A binder to the PknH-like extracellular domain-containing protein from Streptomyces faced a mixed surface at this site. Its strands carried aliphatic and aromatic side chains, while the surrounding loops were rich in serine, glycine and aspartate. The problem was to cover the nonpolar groups without depriving their polar neighbors of hydrogen bonds. The structures and outcomes reported here came from a structural model and, though plausible, remain untested predictions.

Target sequence: MALLTKPLLTSALLPLSQMPAGWSTDNSSTSSGDKTFCDYRQPHKAQVQVFRTFQKGGGLTATVASVGLRQYASASDAAESFAAMEKALESCHKETYQGSVLKYSPMSVDKLGDSSLGVRIDSDGTTALQQFTLDGPTLINVGTGGLADAEADTAIKLLRDQVDRYEAAARQ

Starting nanobody (VHH) sequence: DVQLQASGGGSVQAGGSLRLSCVASQNVLGSPFVGWYRQVPGSQRERVALILFDLIFYAGSVEGRFTISRDNAKNSIYLQMNNLKPEDSAVYYCRANKKRSYWGQGTQVTVSS

Predicted structure:
Amino acid sequence: MALLTKPLLTSALLPLSQMPAGWSTDNSSTSSGDKTFCDYRQPHKAQVQVFRTFQKGGGLTATVASVGLRQYASASDAAESFAAMEKALESCHKETYQGSVLKYSPMSVDKLGDSSLGVRIDSDGTTALQQFTLDGPTLINVGTGGLADAEADTAIKLLRDQVDRYEAAARQ
Amino acid sequence: DVQLQASGGGSVQAGGSLRLSCVASQNVLGSPFVGWYRQVPGSQRERVALILFDLIFYAGSVEGRFTISRDNAKNSIYLQMNNLKPEDSAVYYCRANKKRSYWGQGTQVTVSS
Repeated sequence: MALLTKPLLTSALLPLSQMPAGWSTDNSSTSSGDKTFCDYRQPHKAQVQVFRTFQKGGGLTATVASVGLRQYASASDAAESFAAMEKALESCHKETYQGSVLKYSPMSVDKLGDSSLGVRIDSDGTTALQQFTLDGPTLINVGTGGLADAEADTAIKLLRDQVDRYEAAARQ
Repeated sequence: DVQLQASGGGSVQAGGSLRLSCVASQNVLGSPFVGWYRQVPGSQRERVALILFDLIFYAGSVEGRFTISRDNAKNSIYLQMNNLKPEDSAVYYCRANKKRSYWGQGTQVTVSS
């Protein structure tokens, strides 16, 4: 997998045209999104990271999706970062974050790229599904969340589509 | 009995700024879901800004101009609104979801050209 420039990595994010009907672009969150899972410690910093967000409907159901690409200096750095996150999730099933108790449980994901994992996060009637695929020097992330159904079938499809789009860009 | 009180609205000229505050009577603003919505008469409420877990989402019409924040010690959330435009005129509502949704009573923002 080739290292991509930030513009090329941005163009590898899923566009709105590849989203299911009823979704619209939810223009760029300015939040870092640096939340870790329990004891996860980032052994490496991503050199380039890009993301795009979407919402379903008018926002009252609060159903959202995000797609992200974090590119590390090397495949080894990316793999080490993925392994540290995977190990942290094996031993932590809940934590307190900003006054809320977050409960973690496994989520089934397709085997994509070099490795994949999924986690379901529940807190007081709010659910997020976070999926990660390690692919060469890049950690691919697709998340969904909301108050009711976190759109599990959509999330699984989006991960596959995001991995495919990234690989098409990075194998050139 | 849970009460969310939104305040800080008012009248400003275009290009001006306002800071909205929302305070809860109980700790419902320490939830993974808090946000600001707005409503123009005759329309549905629309999301302006949302904190969902560690992610922040903004409506496209307010991106780069509005900033949501949370202060758990004060059981409060805020909306800093800069470079206000006439189309930002609405009643603004705070929302928190902790097992169910709680809504503030609203605060009026009026932006004149």

Residues were numbered sequentially along each chain, with no antibody scheme. All substitutions were in the nanobody, and each mutant was compared with the reference, the best design up to that point.

The first mutant was Pro32→Thr/Phe33→Tyr/Asn97→Pro. In CDR1, Pro32 had rested on target Ser123 and Thr126, and Phe33 on Ala62 and Leu147, while Asn97 in CDR3 also met Leu147. The mutant ranked far lower, and no reliable binding pose emerged. Removing one proline and adding another may have reshaped both loops, but no single substitution could be blamed.

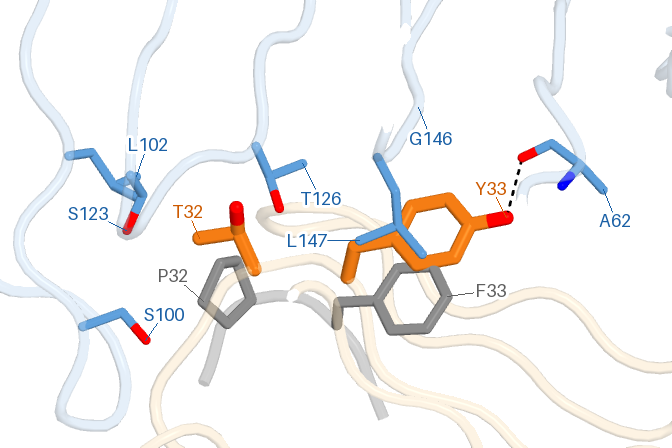
Phe33→Tyr and Pro32→Thr near target Ala62, Ser123, Thr126 and Leu147, with old side chains in gray, new ones in orange and target residues in blue. Throughout, dashed lines are the polar contacts of just the one model drawn; only those that persist from model to model count as bonds in the text.

Phe33→Gly/Phe57→His replaced the ring on target Ala62 and Leu147 and a CDR2 ring that lay against target Asp26, Thr53 and Val64. Binding was predicted to be much worse. Gly33 only grazed Leu147, and His57 hydrogen-bonded to Asp26 and kept Val64 but lost Thr53. The polar gains, including a backbone bond from binder Gly30 to target Ser100, apparently could not repay the lost nonpolar packing.

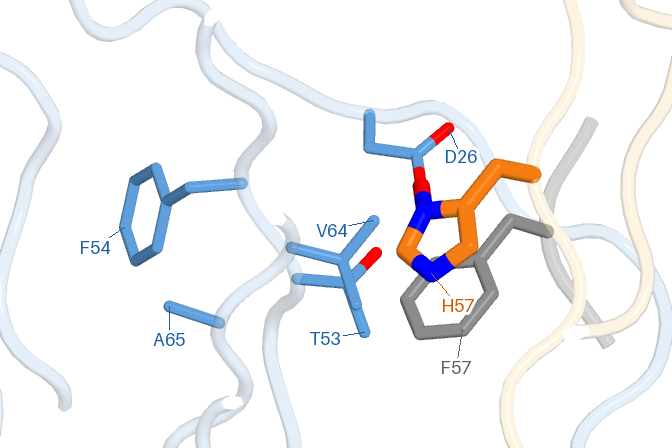
Phe57→His beside target Asp26, Thr53 and Val64.

Tyr58→His/Ser101→Ala altered two peripheral residues: Tyr58 in CDR2 had brushed target Asp26 and Asn27, and Ser101 in CDR3 had brushed Leu147. The ranking was essentially unchanged, and the reference stayed. His58 hydrogen-bonded to target Ser28 and, through its backbone, to Asp26 and Gln55, while Ala101 made no lasting contact. Framework Arg47 exchanged its salt bridge with target Asp26 for contacts with Gly57 and Gly58, so gains and losses may have canceled.

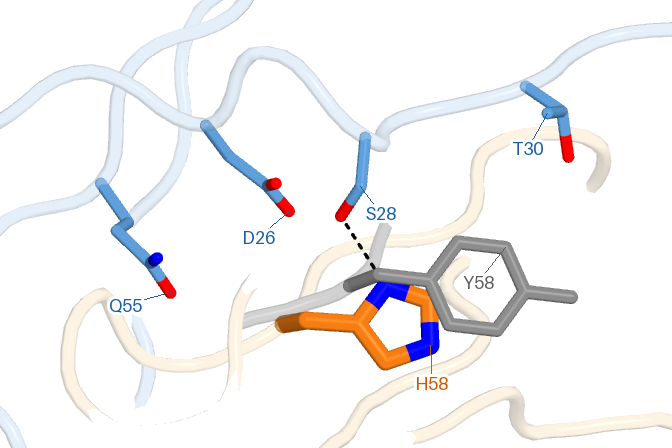
Tyr58→His beside target Asp26, Ser28 and Gln55.

In Asp54→Asn/Arg95→Lys, both original residues had hydrogen-bonded to the target backbone, Asp54 (CDR2) at Lys35 and Arg95 (CDR3) at Leu60. Asp54 had also lain against target Lys35 and Tyr97. By the model, the mutant was far less likely to bind, and its placement was uncertain. Lysine lacks arginine's reach and planar array of donors, which may have mattered, although the charge removed at position 54 could also have contributed.

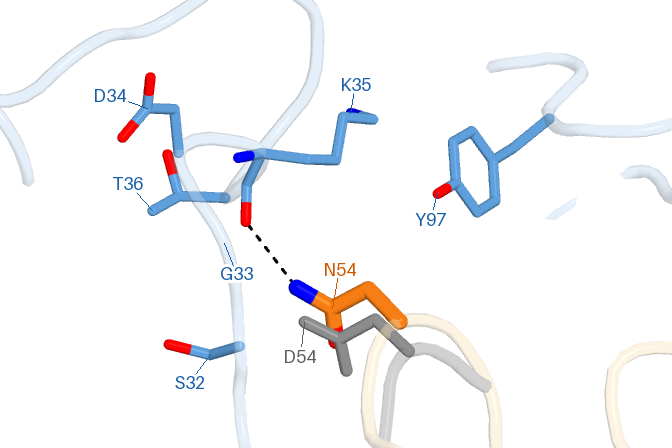
Asp54→Asn near target Lys35 and Tyr97.

Tyr58→Leu changed only the residue that skimmed target Asp26 and Asn27. Predicted affinity was about the same, and the substitution was not kept. Leu58 touched the same pair just as lightly, with some added packing of binder Arg47 on target Gln55 and binder Ile56 on target Ser29. The tyrosine seemed to contribute little in this setting.

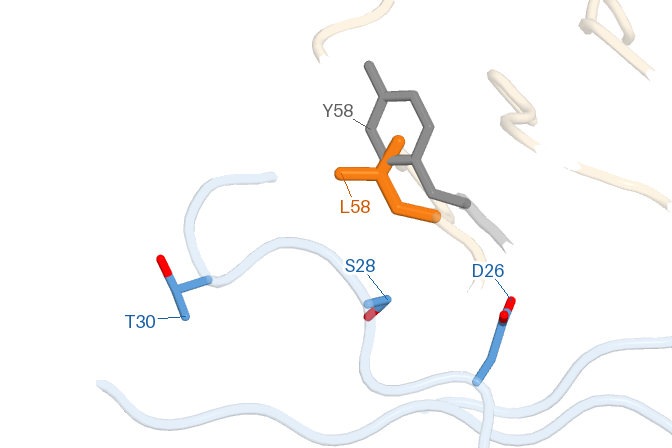
Tyr58→Leu near target Asp26, Ser28 and Thr30.

Phe57→Arg put a positive charge in place of the ring on target Asp26, Thr53 and Val64. This mutant ranked far worse. Arg57 formed a salt bridge with Asp26 and met Ser28 and Thr53, but left Val64. Covering that nonpolar strand residue was probably worth more than an ion pair, which must compete with water.

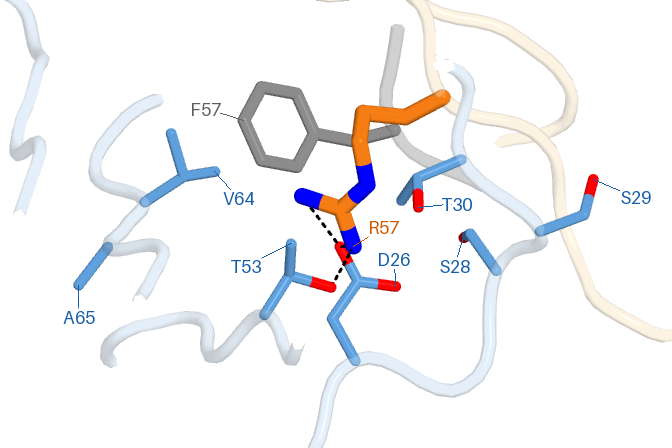
Phe57→Arg among target Asp26, Ser28, Thr53 and Val64.

Phe33→Ile/Leu50→Ile introduced β-branched side chains where Phe33 had covered target Ala62 and Leu147 and where Leu50, in CDR2, had lightly touched Ala62 and Val64. The mutant was predicted to bind much worse and could not be placed with confidence. Both positions remained hydrophobic, suggesting that shape mattered at one or both.

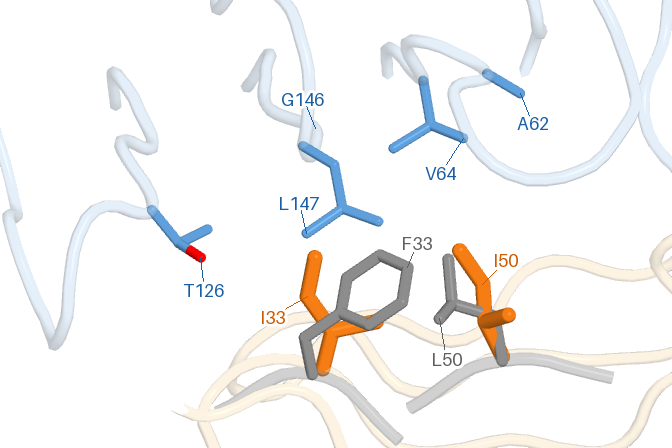
Phe33→Ile and Leu50→Ile near target Ala62, Val64 and Leu147.

Phe33→Lys, made alone, again replaced the ring on target Ala62 and Leu147. Predicted affinity fell sharply. Lys33 found no stable partner, and binder Asn97 also lost Leu147; new packing of framework Arg70 and Asn72 on target Gln98 did not compensate. A charged amine was presumably a poor match for this nonpolar patch.

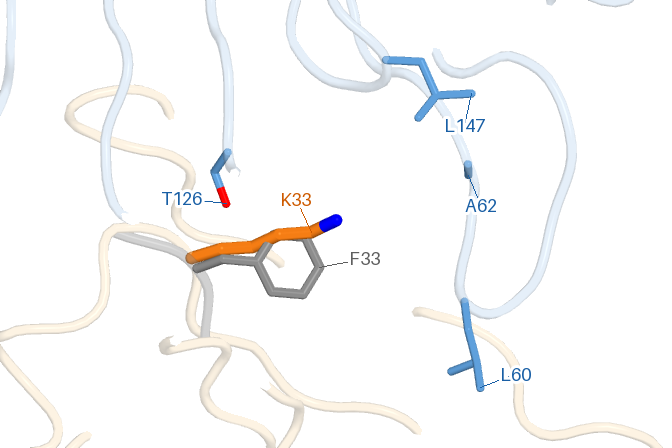
Phe33→Lys near target Leu60, Ala62, Thr126 and Leu147.

Leu50→Gln/Phe53→Met/Lys99→Glu spanned CDR2 and CDR3. Leu50 had sat at the edge of target Ala62 and Val64, and Phe53 against Leu102, Ile121, Thr126, Thr127 and Ala128. Lys99 had packed on target Asp124 and shared a backbone hydrogen bond with it. The mutant ranked far lower, with no dependable pose. Loss of the well-surrounded ring and a new negative charge beside Asp124 were both plausible causes.

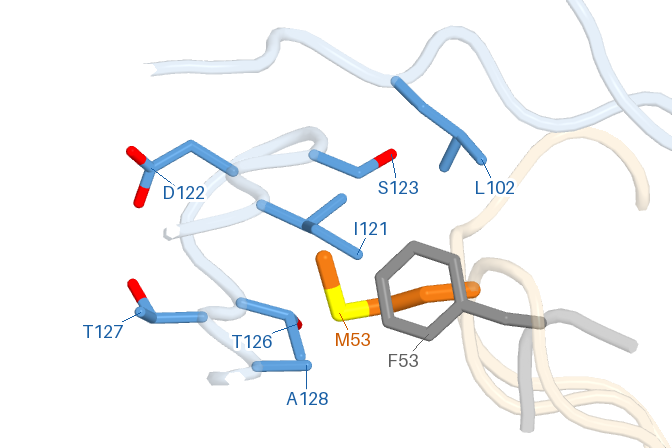
Phe53→Met among target Leu102, Ile121, Thr126 and Ala128.

Pro32→Arg/Arg95→Asn/Lys98→Glu replaced the residues that met target Ser123 and Thr126, the Leu60 backbone, and Asp124, respectively. The model judged binding much less likely and settled on no clear pose. Asn95 may have been too short to reach Leu60, Glu98 may have been repelled by Asp124, and Arg32 was bulky for a proline's place, but these effects were not separated.

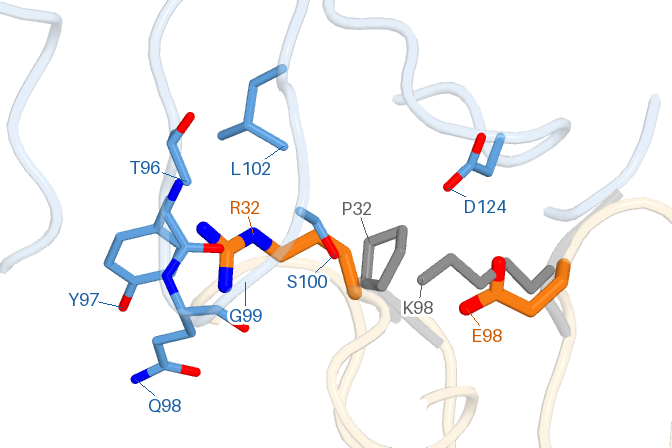
Pro32→Arg and Lys98→Glu near target Ser100, Leu102 and Asp124, with the mutant laid onto the earlier design's pose.

Leu50→Lys placed a charge at a position in only marginal contact with target Ala62 and Val64. It ranked worse. Lys50 remained just as marginal, but binder Leu52 lost target Gly145 and Arg70 lost its hydrogen bond to target Gln98, while new contacts appeared at target Ser28, Ser29 and Ser100. The local contacts did not explain the result; the leucine may have supported neighboring binder residues.

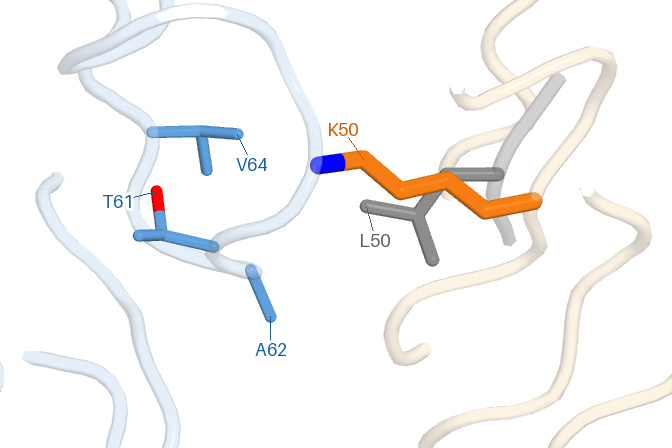
Leu50→Lys near target Thr61, Ala62 and Val64.

Asp54→Trp exchanged the small acid on target Lys35 and Tyr97, and its hydrogen bond to the Lys35 backbone, for a large ring. Predicted affinity was higher, and this mutant became the reference. Trp54 kept both neighbors, reached target Phe37, Leu102 and Ile121, and bonded through its backbone to target Ser32. Binder Leu55 gained target Ser31, while Arg70 lost its bond to Gln98. The indole probably filled a hydrophobic recess that aspartate had left open.

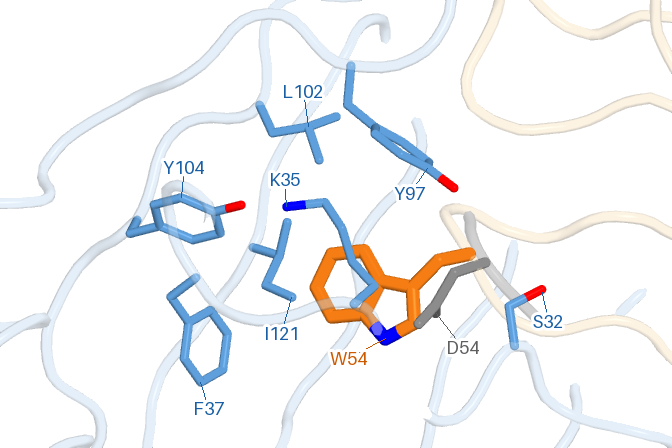
Asp54→Trp among target Ser32, Lys35, Phe37, Tyr97, Leu102 and Ile121.

Gly30→Ser/Asn97→His was made on the Trp54 background. Gly30 in CDR1 had bonded through its backbone to target Ser100, and Asn97 had rested on Leu147. The mutant ranked higher, and both substitutions were carried forward. Ser30 preserved the bond and His97 spread across target Gly125 and Leu147, although binder Leu55 lost Ser31. The imidazole may have covered more surface, or serine may have steadied its loop; neither was tested alone.

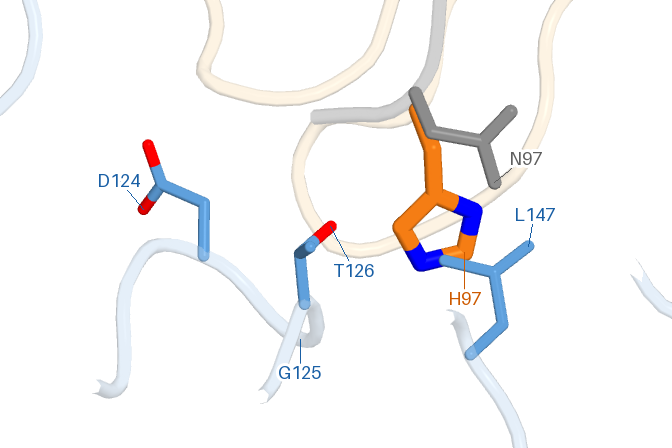
Asn97→His beside target Gly125, Thr126 and Leu147.

Phe53→Leu/Phe57→Gln/Tyr58→Trp changed three CDR2 aromatics. In the new reference, Phe53 lay among target Leu102, Ile121, Ser123 and Thr126 to Ala128, Phe57 covered Thr53 and Val64, and Tyr58 shared a backbone bond with Asn27. The result ranked far worse. The pose shifted, taking Leu53 to target Tyr97, Gln57 to Thr36 and Arg70, and Trp58 to Gly68, Arg70, Phe132 and Asn141. Binder Pro32, Leu52 and Trp54 each lost a contact, suggesting that the original rings had helped fix the orientation.

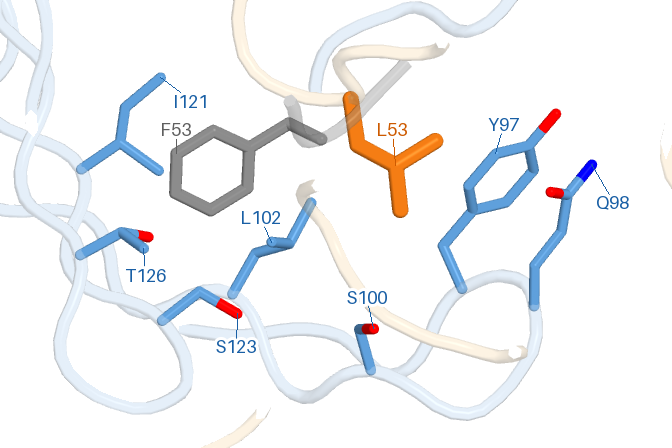
Phe53→Leu near target Tyr97, Leu102, Ile121 and Thr126.

Phe33→Tyr/Phe57→Ser/Tyr58→Ile replaced residues that met target Ala62, Thr126 and Leu147; Thr53 and Val64; and the Asn27 backbone, respectively. It was predicted to bind worse. Tyr33 lost Ala62, Ser57 traded its packing for a hydrogen bond to target Asp26, and Ile58 only skirted Asp26 and Ser28. Binder Leu55 moved onto Val64, but Trp54 lost Phe37 and Leu102 while gaining Gln130. Poorer nonpolar packing across CDR2 was a likely cause.

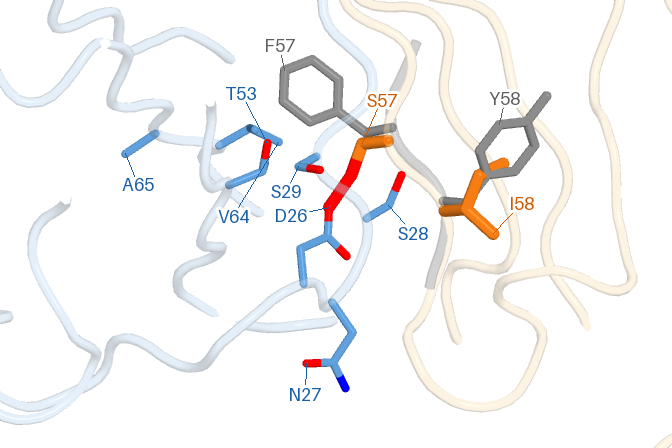
Phe57→Ser and Tyr58→Ile near target Asp26, Ser28, Thr53 and Val64.

In Phe33→Met/Phe53→Tyr/Tyr58→Phe, the original residues had occupied the target's Ala62/Thr126/Leu147 patch, its Leu102/Ile121/Ala128 patch and the edge by Asn27, respectively. By the model, the mutant was more likely to bind, and it became the reference. Met33 retained Ala62 and Leu147, Tyr53 kept most of its packing and added a hydrogen bond to target Thr126, and Phe58 settled on Ser28. Binder Pro32 gained target Ser100 and Asp124, while His97 lost Gly125. Adding a polar bond while preserving nonpolar cover may have helped, though credit could not go to any one substitution.

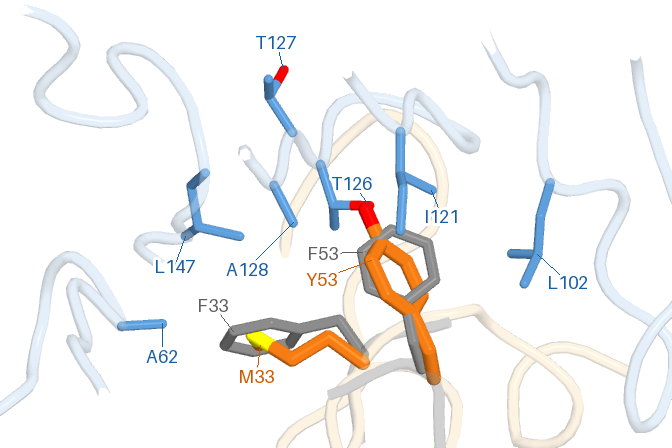
Phe53→Tyr and Phe33→Met among target Ala62, Leu102, Ile121, Thr126, Ala128 and Leu147.

The best design overall carried Gly30→Ser/Phe33→Met/Phe53→Tyr/Asp54→Trp/Tyr58→Phe/Asn97→His. It ranked far higher than the starting nanobody, and its interface was modelled with confidence.

Final sequence: DVQLQASGGGSVQAGGSLRLSCVASQNVLSSPMVGWYRQVPGSQRERVALILYWLIFFAGSVEGRFTISRDNAKNSIYLQMNNLKPEDSAVYYCRAHKKRSYWGQGTQVTVSS

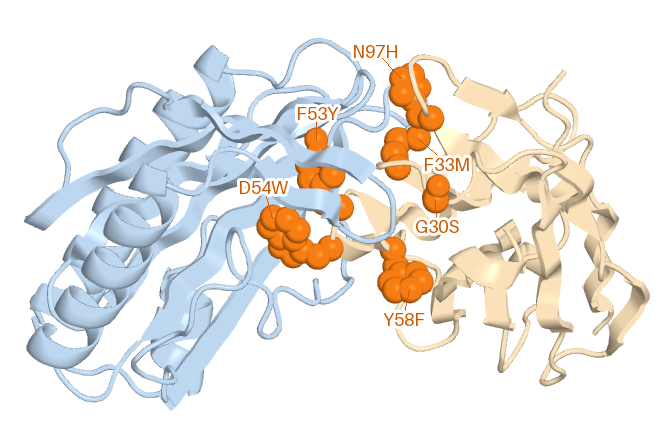
The whole final complex, with the target in pale blue, the binder in pale orange and side chains that differ from the start as orange spheres.

Taken together, the predictions favored nonpolar cover of the target's strands, led by aromatic residues in CDR2. The clearest gain was tryptophan at binder position 54, against target Lys35, Phe37, Tyr97 and Leu102. They also favored tyrosine or phenylalanine at 53 over target Leu102, Ile121 and Ala128, phenylalanine at 57 over Thr53 and Val64, and methionine or phenylalanine at 33 over Ala62 and Leu147. Leucine was preferred to lysine at 50, serine at 30 and histidine at 97 were favored as a pair, and position 58 tolerated several side chains.

The best design also retained Pro32 by target Ser123 and Thr126, Arg95 at the Leu60 backbone, and Lys98 and Lys99 beside Asp124, although these were changed only in combinations. The predictions argued against positive charge at binder positions 33, 50 and 57 and, less directly, against acids near target Asp124. They consistently disfavored giving up Phe57's packing for a polar bond to target Asp26.